The binder covers a surface of helices, strands and loops on its target, a DUF523 domain-containing protein, and is itself a minibinder of 76 residues.

Target sequence: MERSKKVIFVSHCLLNQNVRASERERFPGSFKDILELFAESGIGIIQLPCPQLEFNGGLDRKIKTKSSCESNNYRNKCHKLSMNLIGQVENYLKNNYHVVGILGVELSSTCGVHQVLNGRKNVPGKGILMEEIEKEMQKKNFQVPIIGMNLDNIFSSIEKVQSLLKFS

Starting binder: DQEEKQAAGAIQASYLNRYDEIESNPDLSPEEKKKLIEEMIEEAKRDKDKSGRSPDQQKQLQIVIEFLEKKLAALQ

Co-folded model of the target and the binder:
Amino acid sequence: MERSKKVIFVSHCLLNQNVRASERERFPGSFKDILELFAESGIGIIQLPCPQLEFNGGLDRKIKTKSSCESNNYRNKCHKLSMNLIGQVENYLKNNYHVVGILGVELSSTCGVHQVLNGRKNVPGKGILMEEIEKEMQKKNFQVPIIGMNLDNIFSSIEKVQSLLKFS
Amino acid sequence: DQEEKQAAGAIQASYLNRYDEIESNPDLSPEEKKKLIEEMIEEAKRDKDKSGRSPDQQKQLQIVIEFLEKKLAALQ
Repeated sequence: MERSKKVIFVSHCLLNQNVRASERERFPGSFKDILELFAESGIGIIQLPCPQLEFNGGLDRKIKTKSSCESNNYRNKCHKLSMNLIGQVENYLKNNYHVVGILGVELSSTCGVHQVLNGRKNVPGKGILMEEIEKEMQKKNFQVPIIGMNLDNIFSSIEKVQSLLKFS
Repeated sequence: DQEEKQAAGAIQASYLNRYDEIESNPDLSPEEKKKLIEEMIEEAKRDKDKSGRSPDQQKQLQIVIEFLEKKLAALQ
């Protein structure tokens, strides 16, 4: 048996729905279908820490807009996480591992890739952690695929992962 | 080559992220979404035919085209 040398970085709450803001969970715990896809493909899973759990309201918090999460302190915490994440990505790449991508969770004020909550409305935008990740990648002239998972459209989200895995 | 695989993955990710942005945009009508997806398909086809594309890049663009065509058909 040989190791796949393939890894994927995944937002915390995709693999642990208990950490999502109140009433945002879509599964009792894990996102089973995505985990099965990763296991069947032989891809190692790296779960990101959740800055909202640690620094911004903890368990059972109410959903927050991006503007209500925005503070210099919270953004600095996300920046530090992004530096650590990008350092890990670089280490895998320099050792000839394939980094398949980074998966975010749409509508998350922290991990959204294309959409965030603003006021009472879903609008185009990126979560604070995803903005910091993108900034760090740009500084290092570095590209890794970033894909947003829409948990209100499970089928489309699974198809995105399947497509991403076909290129691995 | 690791750099070529990452570059080809970035191409696919760019198109998939753009599709996701369109599909997820609450300010777009179904008709506007269809038009934008059609434009993306034509862009991806031209991109696939560009001189200098590697076989791996062409393969990834073909998979993107097929994905977008499937999504477009689901909107019709």

All structures and binding effects here come from computation rather than measurement. Each round mutates the incumbent, the best design so far, and is judged against it. Mutated residues belong to the binder, and their contact partners to the target.

Problem: What does Gln2Lys/Glu21Val, in helix 1, do to the starting design?

Solution: Predicted affinity is about the same, and the start remains the incumbent. Gln2 only grazes the target, whereas lysine hydrogen-bonds to the backbone of Asn96. Val21 keeps the glutamate's contact with His114 and adds Gln115. Together, the extra contacts bring no clear gain.

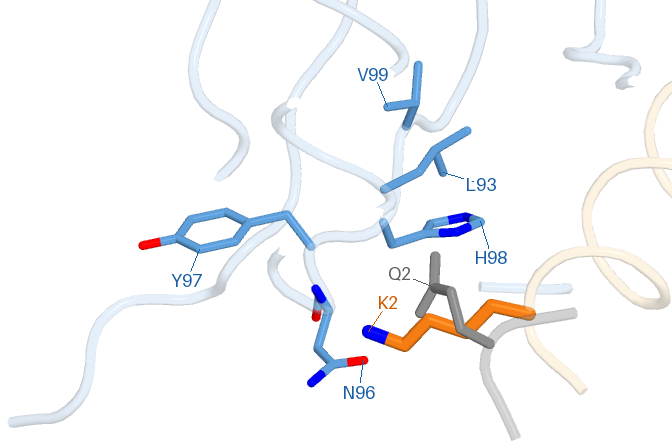
Gln2Lys near target Leu93 and Asn96 to Val99, with the old side chain gray, the new one orange and target residues blue. These views use one predicted model apiece and draw its polar contacts as dashes; some don't hold up in repeat predictions, and the text doesn't count them.

Problem: How does Lys5Glu, a charge reversal in helix 1, fare?

Solution: It is predicted to impair binding and is dropped. Lys5 has no steady partner, yet with glutamate the model cannot place the binder reliably. The contacts leave this unexplained.

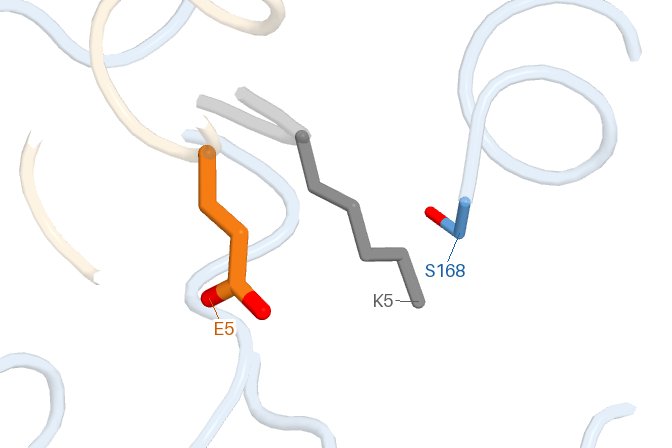
Lys5Glu, shown with target Ser168.

Problem: What follows from Gln2Phe, near the tip of helix 1?

Solution: Predicted binding hardly changes, so the incumbent stays. The ring rests against Leu93, which glutamine only brushes, but this hydrophobic contact seems to add little.

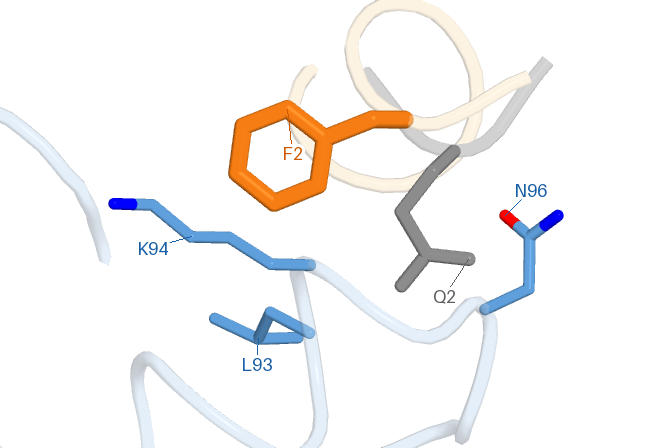
Gln2Phe near target Leu93, Lys94 and Asn96, with the old binder laid onto the new pose.

Problem: What is the effect of Lys71Met in helix 3?

Solution: The mutant is predicted to bind far better and becomes the incumbent. Lysine forms a salt bridge with Glu159; methionine instead lies against Phe155, Ser156 and Glu159. Binder Ala74 also gains contact with Phe155, and binder Leu16 with Leu164. Covering an aromatic ring with a flexible, nonpolar side chain is probably worth more here than the ion pair.

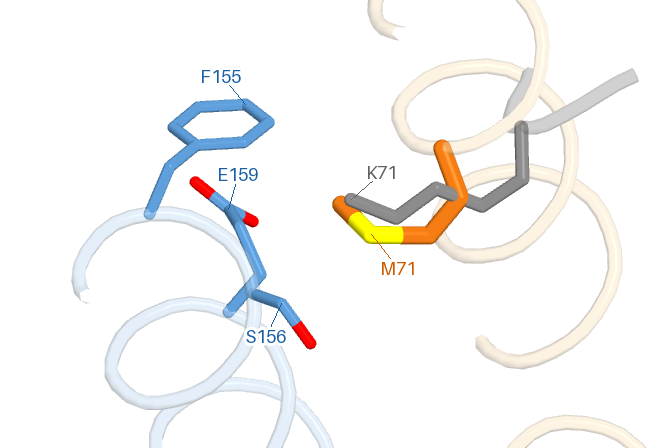
Lys71Met beside target Phe155, Ser156 and Glu159.

Problem: How does Ala13Leu, in helix 1, compare?

Solution: Predicted affinity holds level, and the mutation is not kept. Both side chains touch Pro145, and leucine's extra bulk finds no further partner.

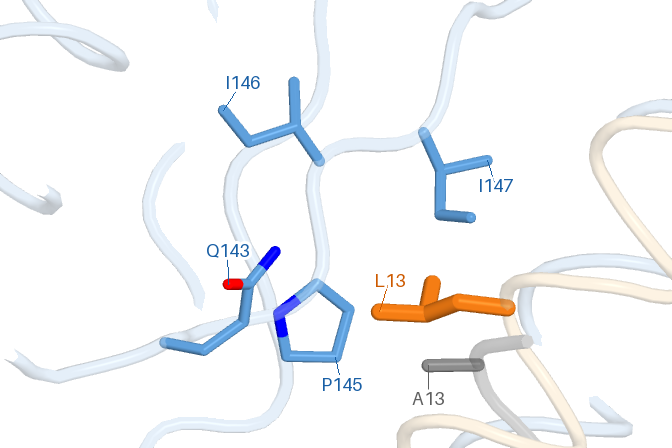
Ala13Leu near target Gln143, Pro145, Ile146 and Ile147.

Problem: What does Pro26Met do in the loop after helix 1?

Solution: By the model, the mutant is about as likely to bind, and the incumbent stands. Proline skims Gln115 and Asn122, while methionine settles against Asn122, Val123 and Pro124. This peripheral patch appears to offer little.

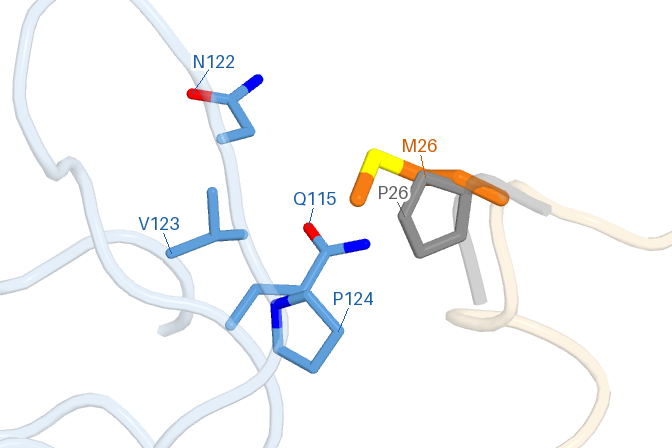
Pro26Met with target Gln115, Asn122, Val123 and Pro124.

Problem: What comes of Glu23Arg in helix 1?

Solution: Predicted affinity decreases, and Glu23 stays. Glutamate hydrogen-bonds to Asn153 and Ser156 and forms a salt bridge with Lys160. Arginine keeps only a faint touch on Asn153. Losing those bonds and bringing positive charge near Lys160 plausibly accounts for the drop.

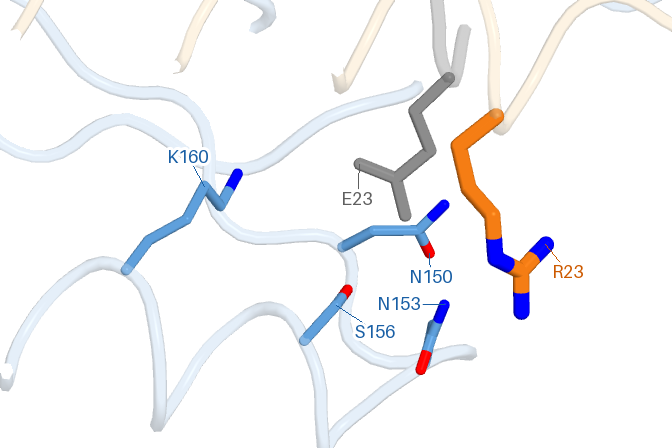
Glu23Arg near target Asn150, Asn153, Ser156 and Lys160.

Problem: How does the helix 1 pair Leu16Thr/Asp20Glu perform?

Solution: It gives a poorer predicted binder and is discarded. Leucine sits against hydrophobic Ile147 and Leu164, whereas the smaller, more polar threonine meets Pro145 instead. Glu20 retains the aspartate's salt bridge with Lys160 and hydrogen-bonds to the Gly148 backbone, but lies near the like charge of Glu106. The pose shifts, and binder Ala8 loses Phe167. Weaker hydrophobic packing may matter, though neither mutation can be blamed alone.

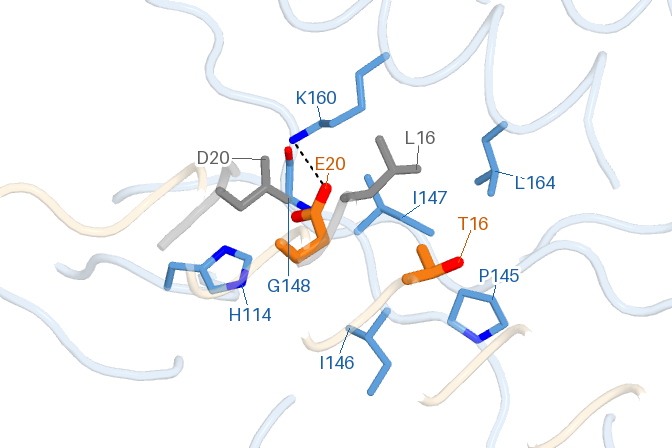
Leu16Thr/Asp20Glu with target His114, Pro145 to Gly148, Lys160 and Leu164.

Problem: What about Leu16Phe, at that same helix 1 site?

Solution: Predicted binding is essentially unchanged, so leucine remains. Phenylalanine preserves the Ile147 and Leu164 contacts and reaches Lys160 and Ser163, while binder Glu23 loses its bond to Ser156. The site seems to accept either large hydrophobic residue.

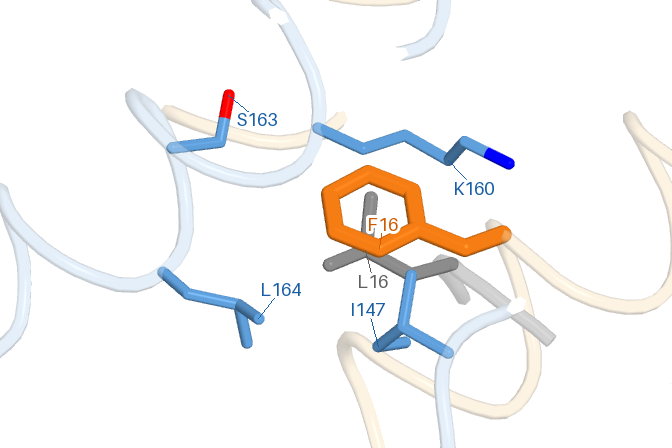
Leu16Phe among target Ile147, Lys160, Ser163 and Leu164.

Problem: Where does Tyr19Glu, in helix 1, leave the design?

Solution: It is an equally good predicted binder, or nearly so, and is not adopted. Both residues merely skirt Ser156, which may explain why such different chemistry is tolerated.

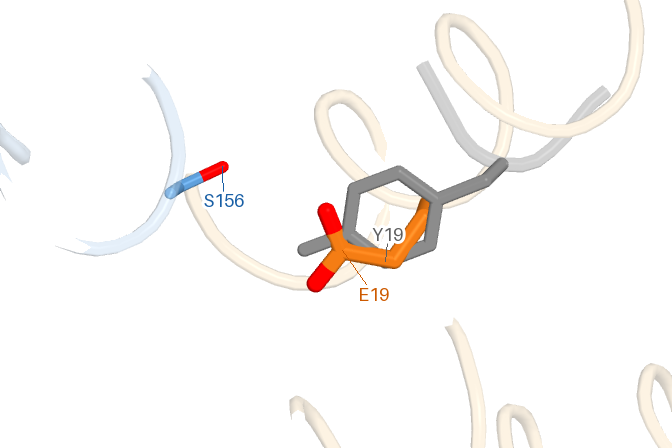
Tyr19Glu beside target Ser156.

Problem: What is the result of Ile63Met in helix 3?

Solution: The mutant is predicted to bind worse and is set aside. Isoleucine contacts Ser163, Lys166 and Phe167; methionine keeps Lys166 and Phe167 but leaves Ser163. Its longer chain may fit awkwardly, although the contacts give no firm explanation.

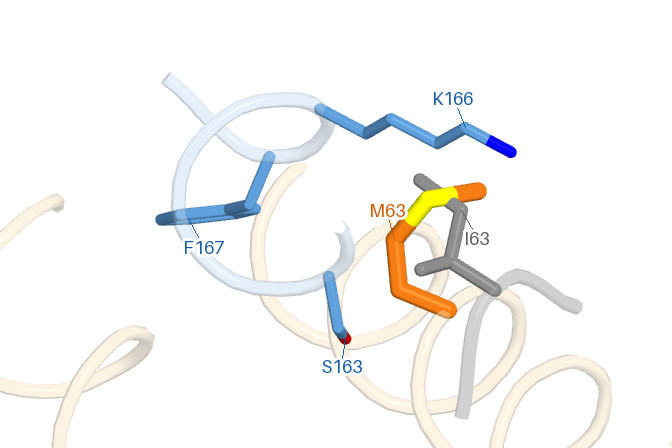
Ile63Met against target Ser163, Lys166 and Phe167.

Problem: What happens with Ser24Leu at the end of helix 1?

Solution: Predicted affinity increases greatly, making this the incumbent, with Met71 carried along. Leucine keeps serine's contact and backbone hydrogen bond with Gln115 and extends to Glu106 and Asn150. Binder Asn17 also gains a backbone bond to His114. The larger side chain probably fills space that serine leaves open, since even polar neighbors offer carbon atoms for packing.

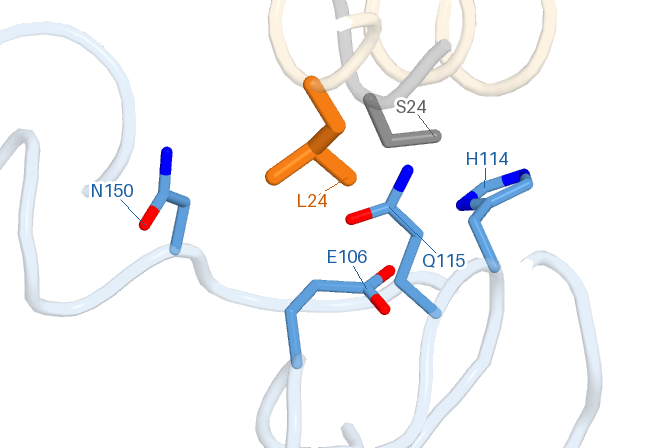
Ser24Leu with target Glu106, His114, Gln115 and Asn150.

Problem: How does Gln2Phe behave in this new background?

Solution: Predicted affinity again barely moves, and Gln2 is retained. The mutation exchanges contact with Asn96 for contact with Leu93, apparently an even trade.

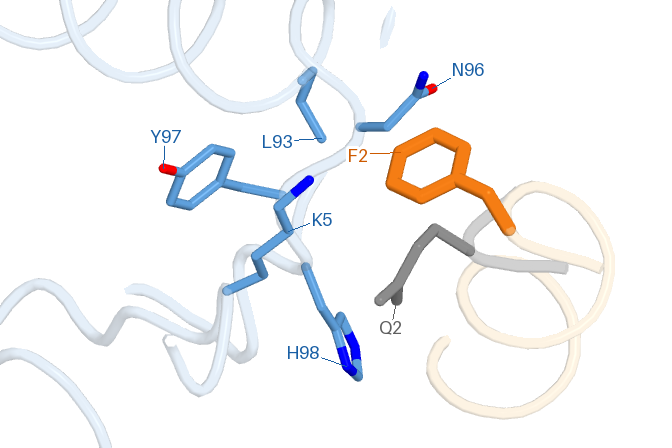
Gln2Phe near target Lys5, Leu93, Asn96, Tyr97 and His98.

Problem: What does Ile63Ala do in helix 3?

Solution: The mutant is predicted to bind about as well, and the incumbent is unchanged. Alanine touches Phe167 but gives up Ser163 and Lys166. New hydrogen bonds, from binder Gln12 to Ser163 and binder Gln60 to the Phe167 backbone, may compensate. Since alanine also leaves Ser163, that loss alone is unlikely to explain the methionine result.

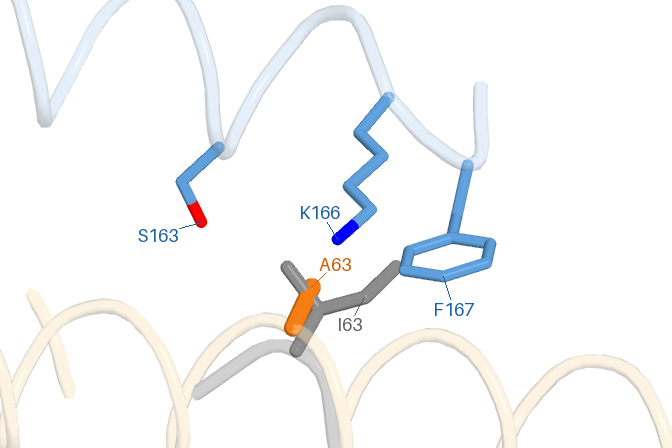
Ile63Ala facing target Ser163, Lys166 and Phe167.

Problem: What is the outcome of Ala8Val/Pro26Lys, in helix 1 and the following loop?

Solution: The pair is predicted to improve binding and joins the incumbent. Valine, like alanine, contacts Phe167, but with more nonpolar surface. Lys26 has no steady partner, where proline brushes Gln115. Elsewhere, binder Phe67 gains Ser163, and binder Gln2 bonds to the Leu93 backbone. Better coverage of Phe167 is plausible, but the two mutations' shares cannot be separated.

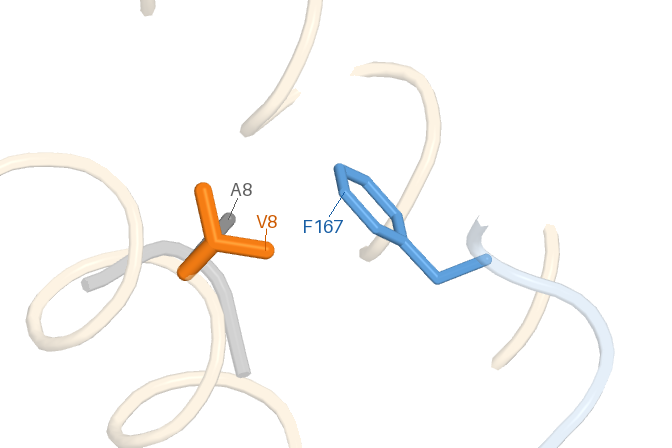
Ala8Val beside target Phe167.

The best design overall carries Ala8Val/Ser24Leu/Pro26Lys/Lys71Met. It is predicted to bind far better than the start, with a confidently modelled interface.

Final binder: DQEEKQAVGAIQASYLNRYDEIELNKDLSPEEKKKLIEEMIEEAKRDKDKSGRSPDQQKQLQIVIEFLEKMLAALQ

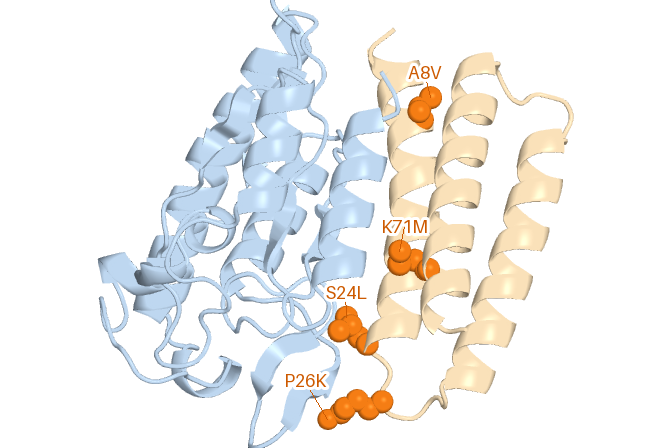
The final complex, with the target pale blue, the binder pale orange and side chains that differ from the start as orange spheres.

Against this target, the predictions most strongly favor nonpolar packing at two binder positions: methionine at 71, against target Phe155, and leucine at 24, among target Glu106, Gln115 and Asn150. They also support leucine or phenylalanine at 16, over target Ile147 and Leu164, and glutamate at 23, near target Asn153, Ser156 and Lys160. Binder Asp20 pairs with target Lys160, while binder Val8 and Ile63 contact target Phe167; valine's benefit is seen only together with Lys26.

The substitutions tried at binder positions 2, 13 and 19, and methionine at 26, make little predicted difference. The predictions argue for avoiding glutamate at 5, arginine at 23, methionine at 63 and the combination Leu16Thr/Asp20Glu.